Tuning a nanobody against a CRISPR-associated protein

The starting design was a 124-residue nanobody, modelled against a CRISPR-associated protein from Bacteroides salyersiae. Structures and binding effects here are computational predictions, not measurements.

Target sequence: MFINLSNHPSARWEKEQILAAMDFGEIVDIQFPSIPPEFDTQEVYNIADTYYHKCINLLPVSSSLHAIHIAGEPVFCFHIITKLLCAGYNVITSTTERMVKETADGQKISVFNFIKFRKYEL

Starting nanobody, numbered sequentially: QVQLQESGGGLVQAGGSLRLSCAASGRDANLNVSGWFRQAPGKEREFVAAVNSNSGSTYYADSVKGRFTISRDNAKNTVFLQMNSLKPEDTAVYYCAGREAASGNPFYDGKTYWGKGTQVTVSS

In silico complex, binder last:
Amino acid sequence: MFINLSNHPSARWEKEQILAAMDFGEIVDIQFPSIPPEFDTQEVYNIADTYYHKCINLLPVSSSLHAIHIAGEPVFCFHIITKLLCAGYNVITSTTERMVKETADGQKISVFNFIKFRKYEL
Amino acid sequence: QVQLQESGGGLVQAGGSLRLSCAASGRDANLNVSGWFRQAPGKEREFVAAVNSNSGSTYYADSVKGRFTISRDNAKNTVFLQMNSLKPEDTAVYYCAGREAASGNPFYDGKTYWGKGTQVTVSS
């Protein structure tokens, strides 16, 4: 199982990222929560704890065959990633390469190509 | 090296069906994930469907859910795409893709292989 906890649902991923995620089997999207900018650390940690339990309920057994992909607000991510790693889960992020392309009307746009998943470790 | 060869493309009327096949050959043609992509003229190549060869888990683009079915024959290293209820917007070159089995690192530098493509044309 591949859990995607981010604001980028797997339906919008580029071609090779979907195939790479499928190495872990079924892809399950969890929408990243809204983190109010006025919240302090403990309030953010409380939200992250809710999502920690969402992840372990979907994936009650930790294994190298499963992955939890997390991207979003840094304080939320720090808390949930640390807890998941301590519980023995594999936690990953995506790496990309920025490429500049020119459109037919001469505008320059940035295209981000997926390169690989990168593992978090304590 | 793995080589991928698509077949089964052609011309079909709207509402019709086609079945695409992709045979994998070469040394160690053991693909962990197989999939289909398509590219219409003037558009970017887009994801259609994928299957994990071990778990049998499937994943479909929203535009083809309920109409297309991906399957795999592991003994023959062949992946299929059954396309039903075809629409003119399904007209594209269809590419087979495969991802080699994990070797050493589960987080991981697996290689993706691409076929040459097969044309599917759906007339109104």

The nanobody lay across a target helix bearing I18, L19, M22 and D23, meeting it with framework residues F37 and F47 and all three binding loops, CDR1 to CDR3. This design was the first baseline, the best so far on which each candidate was built.

The first candidate combined Y59R and F107Y. Y59, in CDR2, had hydrogen-bonded to the target's S10 and A11 backbone and packed against I18, M22 and I27; F107, in CDR3, had rested on target F24, N90, I92 and K119. Upon these substitutions, the complex was predicted to form about as readily, and the baseline stayed. Arginine kept the target's S10, M22 and I27, perhaps through its long, polar-tipped chain. Y107 kept only F24, while the binder's Y108 picked up target F117.

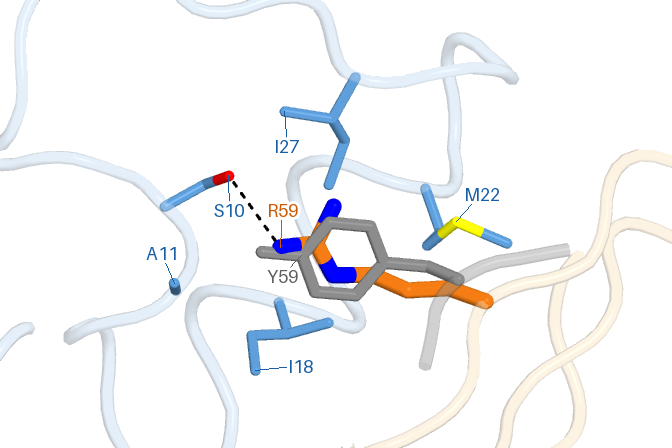
Y59R beside target S10, A11, I18, M22 and I27, with the old side chain gray, the new one orange and target residues blue. In every panel, a dashed line is a polar contact in that particular model; the discussion ignores those that don't recur across predictions.

Next came F107Y alone, adding a hydroxyl to the ring that touched the target's F24, N90, I92 and K119. This variant's predicted binding underperformed the baseline. The tyrosine hydrogen-bonded to target N90 and added packing on F117, so the contacts do not explain the decline.

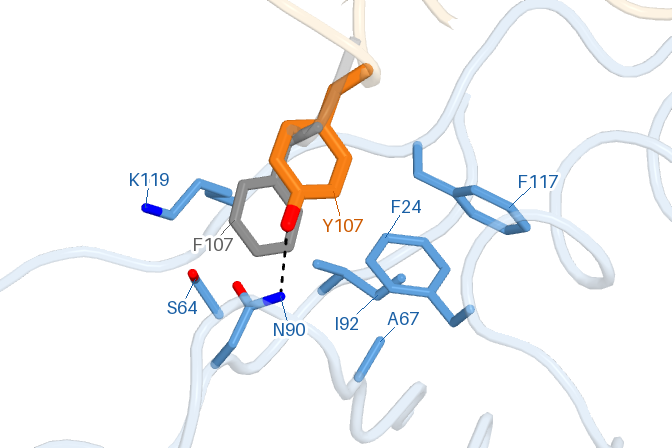
F107Y near target F24, N90, I92, F117 and K119.

V33L, S57G, Y59W and F107G followed. Besides changing both aromatics, they replaced CDR1's V33, on target L19, M22 and D23, and CDR2's S57, on G25 and E26. With these engineered in, the target was expected to find the nanobody a far looser partner. No reliable pose emerged, and the blame could not be divided.

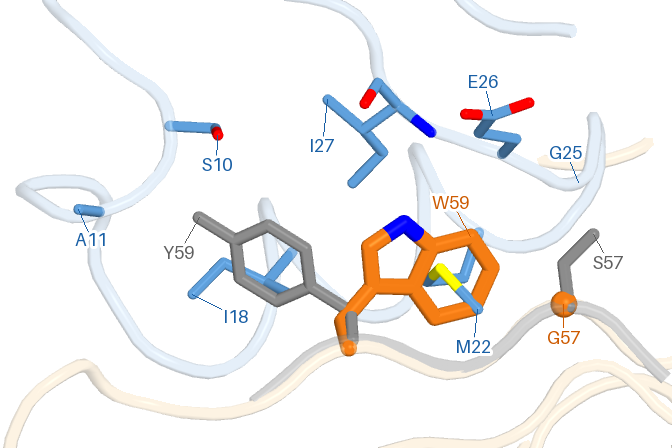
Y59W and S57G overlaid on the baseline pose, near target S10, M22, G25 and E26.

S57M lengthened the small serine lying against the target's G25 and E26 loop. Here is what it did in the model: it lowered affinity sharply. The binding arrangement became uncertain, possibly because a long, greasy chain fits poorly against that polar turn.

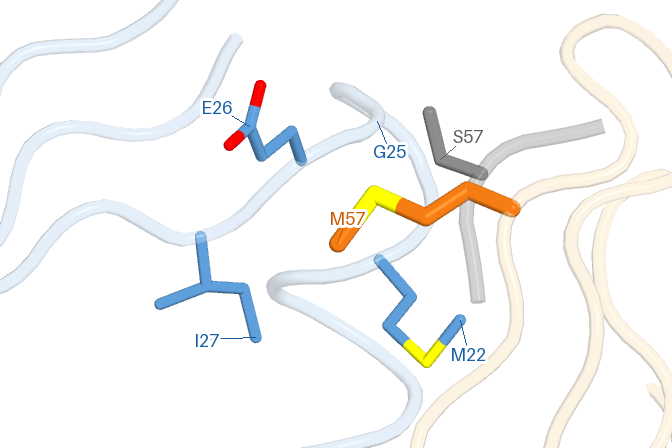
S57M beside target M22, G25, E26 and I27.

Another candidate joined A50Y, N52Q and T58L in CDR2 with R99K in CDR3. A50 and T58 had grazed target M22, N52 had hydrogen-bonded to its backbone, and R99 had lain across L19 and A20 while forming a salt bridge with D23. Carrying these, the modelled complex appeared far less stable than the baseline. It had no dependable pose; crowding around target M22 is one possible cause.

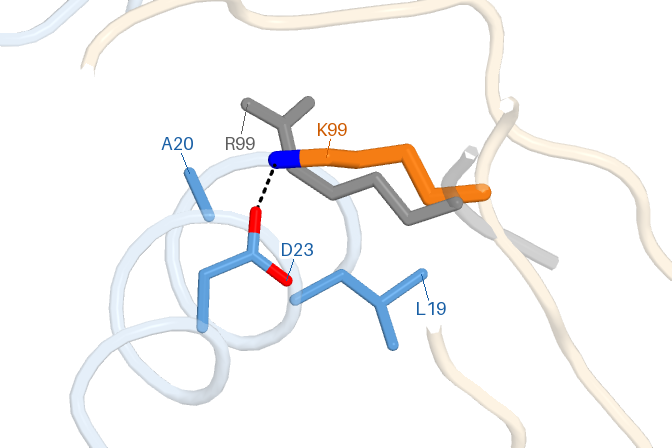
R99K beside target L19, A20 and D23.

Y59W was then tried alone, replacing the tyrosine that spanned the target's S10, A11, I18, M22 and I27. Upon this substitution, the complex was predicted to form much less readily. The model could not place it convincingly. Tryptophan is wider and lacks the hydroxyl, so it probably cannot bridge this patch the same way.

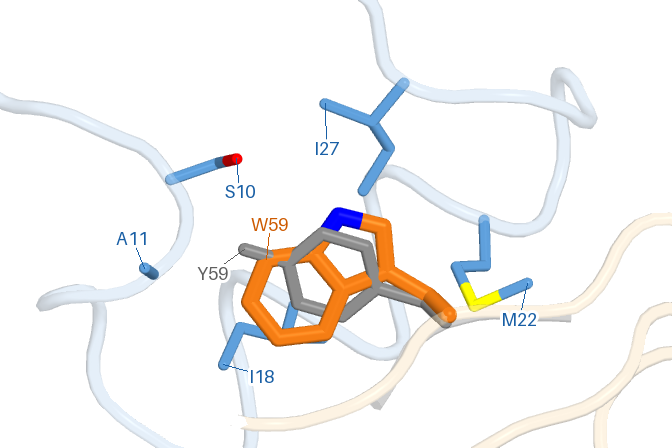
Y59W near target S10, A11, I18, M22 and I27.

G35P, N52A, S57N and P106N came together. G35 had skimmed target L19 and P106 had skimmed F24 and S64, while N52 held the M22 backbone and S57 met G25 and E26. The variant's predicted binding fell far short of the baseline, with no trustworthy pose. Alanine cannot make asparagine's side-chain hydrogen bond, and moving prolines may have distorted the nanobody.

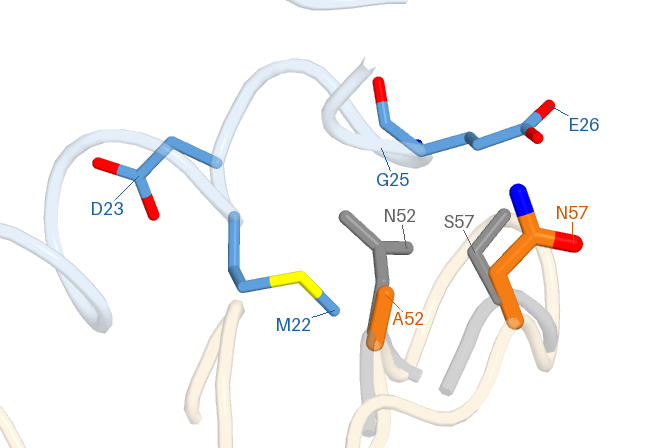
S57N and N52A overlaid on the baseline pose, near target M22, D23, G25 and E26.

R99V swapped out the arginine that covered target L19 and A20 and paired with D23. Given valine there, the target was expected to find the nanobody a much looser partner. No pose was well supported. Valine has neither the reach nor the charge, suggesting that arginine's long stem and positive tip both suit this helix.

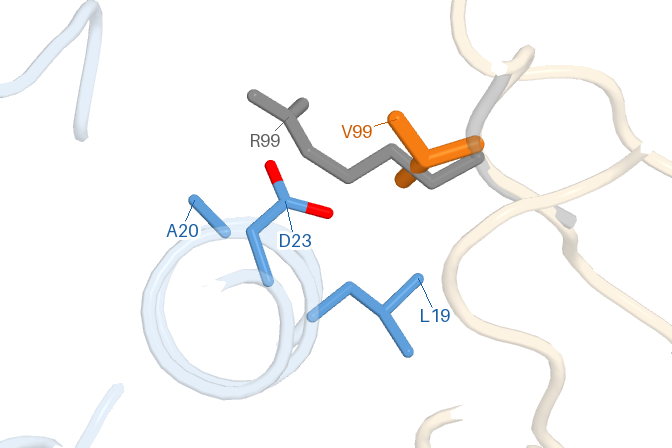
R99V overlaid on the baseline pose, beside target L19, A20 and D23.

The next candidate held V51T, S55D, Y59E and P106F. Alongside Y59's broad footprint, V51 had brushed target M22, S55 had brushed G25, and P106 F24 and S64. Together, the substitutions lowered predicted affinity. T51 stayed marginal, D55 edged toward target E26 and F106 packed on L65. E59 kept only M22 and I27, and its lost hydrogen bonds may have contributed.

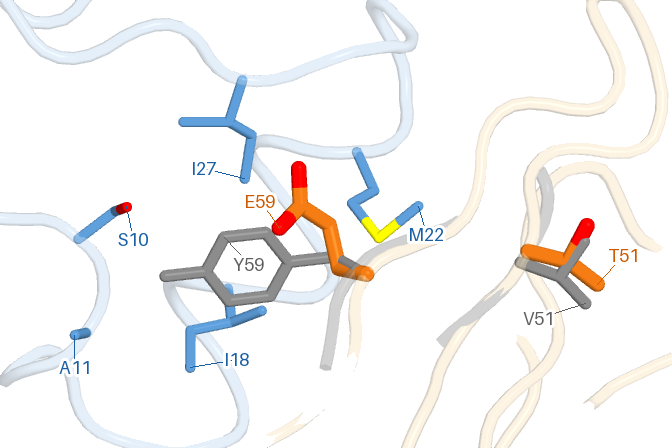
Y59E and V51T near target S10, A11, I18, M22 and I27.

S57T and Y59I put branched side chains at the positions facing the target's G25 and E26 loop and its S10 patch. Carrying them, the modelled complex appeared less stable than the baseline. Threonine kept serine's contacts, and the binder's T112 gained a hydrogen bond to target E16. Isoleucine let go of target S10, A11 and I18, making it the likelier culprit.

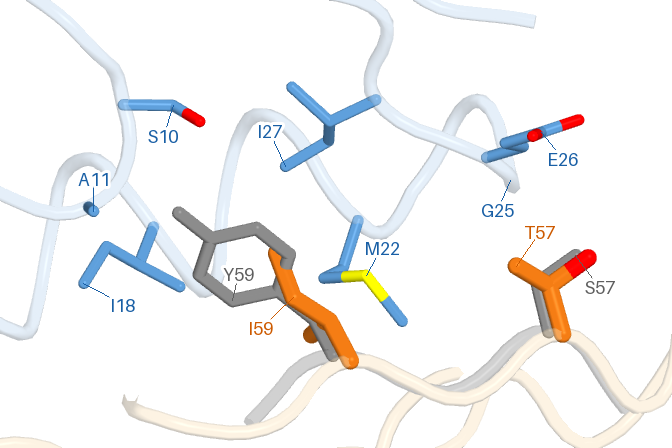
Y59I and S57T near target S10, M22, G25, E26 and I27.

S55D then appeared by itself, at the CDR2 position that just grazed target G25. Upon this substitution, the complex was predicted to form more readily, and it became the baseline. Aspartate only skimmed G25 and the like-charged E26, hardly an explanation. The binder's P106 now packed on target L65, so the benefit may have been indirect.

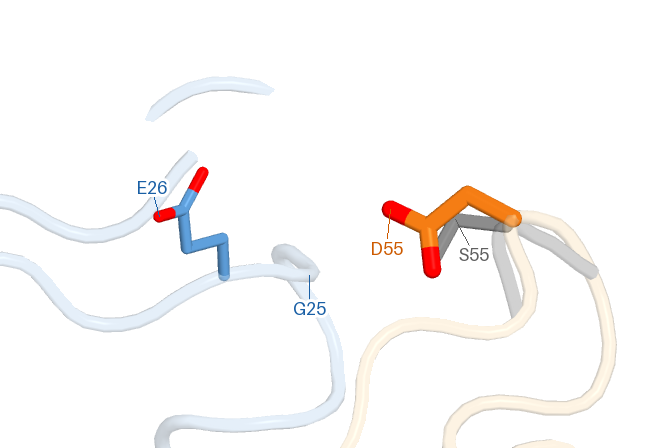
S55D beside target G25 and E26.

N54R changed a CDR2 residue with no consistent target contact. The variant's predicted binding paralleled the baseline, and it was not kept. Arginine hydrogen-bonded to the backbone of target D23, but the binder's P106 left L65, perhaps cancelling the gain.

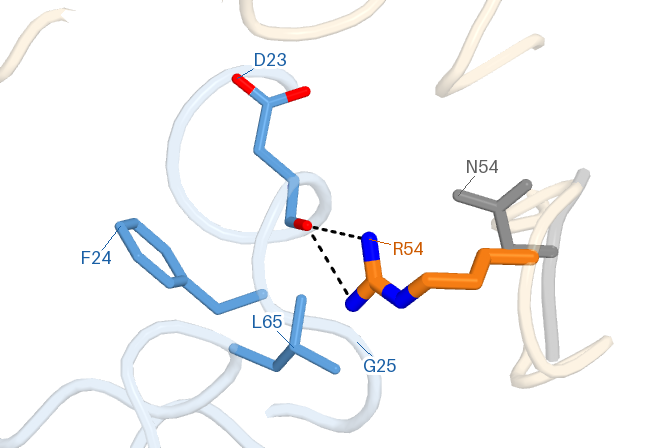
N54R near target D23, F24, G25 and L65.

N32K, Y59L, P106Q and T112S followed. N32 had hydrogen-bonded to target D23, Y59 had held the S10 patch, P106 had packed on F24 and L65, and T112 on E16. With these built in, the target was expected to find the nanobody a far looser partner. K32 formed a salt bridge with target D23, but the binder's R99 traded that partner for E16, to which S112 also bonded. L59 kept only target M22, and Q106 had no lasting contact. The new charge pairs apparently could not offset the losses.

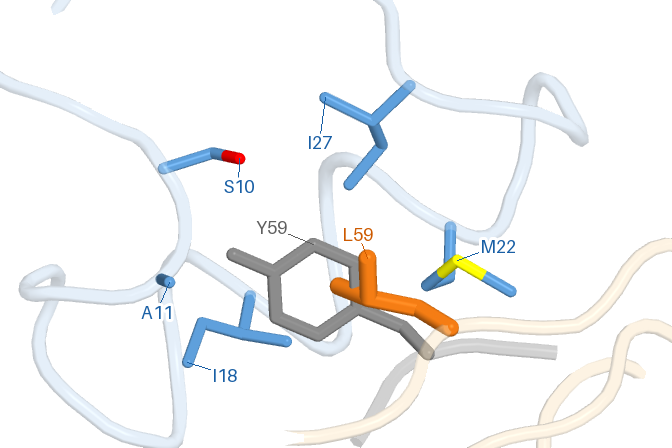
Y59L near target S10, A11, I18, M22 and I27.

N54R returned with A101L in CDR3; neither original residue touched the target consistently. In the model, the pair raised affinity, giving a new baseline. R54 again bonded to the target's D23 backbone, L101 packed on D23, and the binder's F107 reached target A67. Since N54R alone had been neutral, the gain probably needed leucine, by itself or in combination.

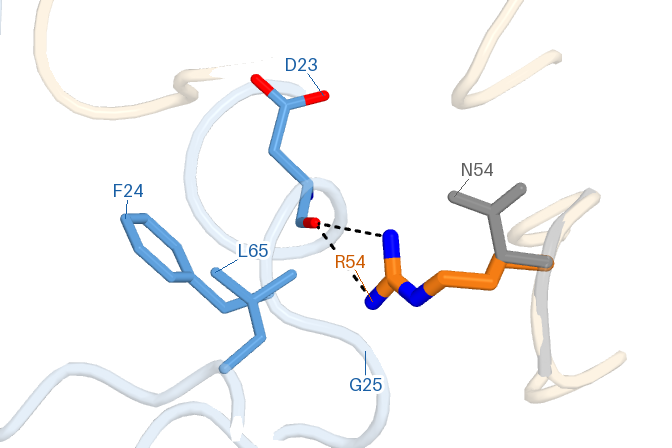
N54R beside target D23, F24, G25 and L65.

Next were V33T, S103G, F107N and G110A. V33 had packed on target M22 and D23, and F107 on F24, A67, N90, I92 and K119; S103 and G110 had no regular partners. Carrying these, the modelled complex appeared more stable and became the baseline. Threonine, valine's shape with a hydroxyl, packed on target L19 and M22 and hydrogen-bonded to D23 and the M22 and D23 backbone. The binder's N52 also bonded to that D23 backbone. N107 only grazed the target, L101 lost its contact, and G103 and A110 made none. The denser hydrogen bonding is a plausible reason, though no substitution was isolated.

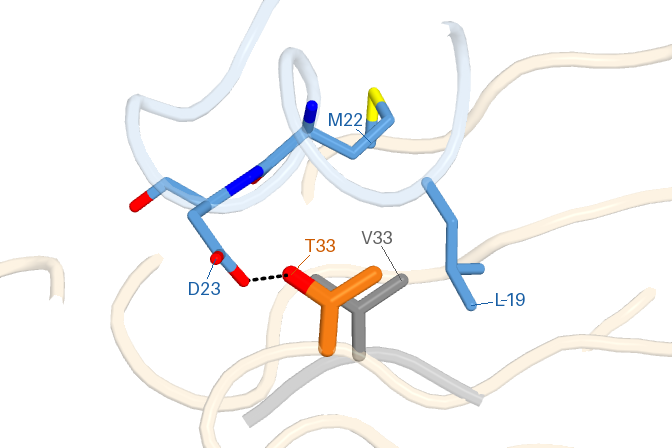
V33T beside target L19, M22 and D23.

T33V, G35R, N52V and D55S were then combined. T33 and N52 had bonded to the target's M22 and D23 backbone, while G35 skimmed L19 and D55 skimmed G25 and E26. Upon these substitutions, the complex was predicted to form far less readily, without a credible pose. Valines cannot supply those side-chain hydrogen bonds, and arginine may have crowded target L19.

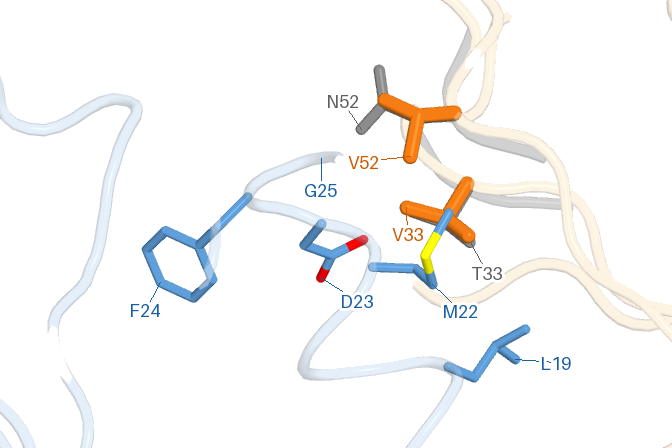
T33V and N52V overlaid on the baseline pose, near target L19, M22, D23 and G25.

S57R was paired with G104V. S57 had packed on target E26 and hydrogen-bonded to its backbone; G104 had brushed L65. This variant's predicted binding badly underperformed the baseline. Arginine gained a salt bridge with target E26 but lost the backbone bond, and V104 still only brushed L65. The binder's N52 also lost its bond to target D23, and R54 and W114 left L65 and E16, suggesting that added bulk shifted the fit.

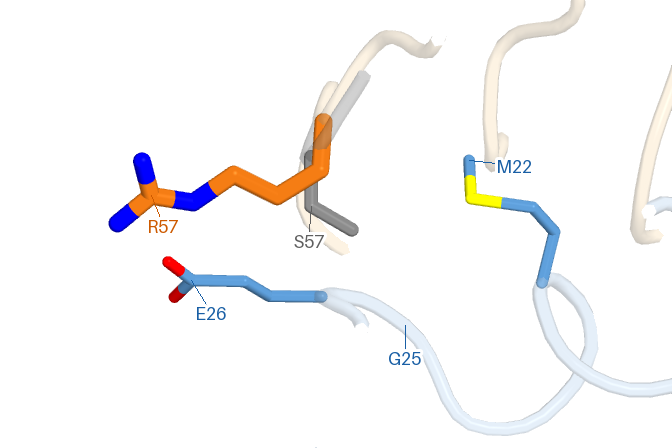
S57R beside target M22, G25 and E26.

The best design overall carried V33T, N54R, S55D, A101L, S103G, F107N and G110A. It was predicted to bind far better than the start, with a confidently modelled interface.

Final sequence: QVQLQESGGGLVQAGGSLRLSCAASGRDANLNTSGWFRQAPGKEREFVAAVNSRDGSTYYADSVKGRFTISRDNAKNTVFLQMNSLKPEDTAVYYCAGRELAGGNPNYDAKTYWGKGTQVTVSS

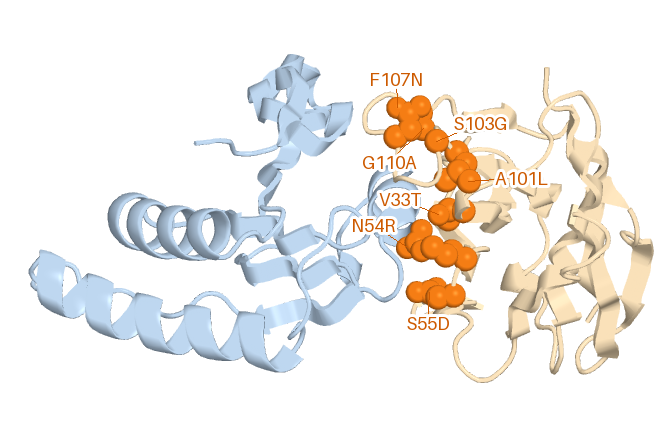
The final complex, with the target pale blue, the binder pale orange and side chains differing from the start as orange spheres.

The predictions favor a binder that surrounds the target's M22 and D23 with hydrogen-bonding groups. The binder's N32, T33, N52 and R54 did this, largely through backbone contacts, while R99 supplied a long, positive partner for D23. Framework aromatics F37 and F47 covered target L19 and I18, and binder E44 and D109 paired with target K15 and K116.

Position 59 appears to want a side chain that both packs on target M22 and I27 and bonds to S10. Tyrosine did so, and arginine was tolerated in one combination. Position 57 seems best left as serine. The target's F24, I92 and F117 patch accepted an aromatic ring, finally the binder's Y108, with P106 alongside, so F107 was not essential.

The predictions argue against tryptophan at 59, a long side chain at 57 and a short hydrophobic one at 99. They also caution against trading established contacts for a new salt bridge, which did not rescue the candidates that made that exchange.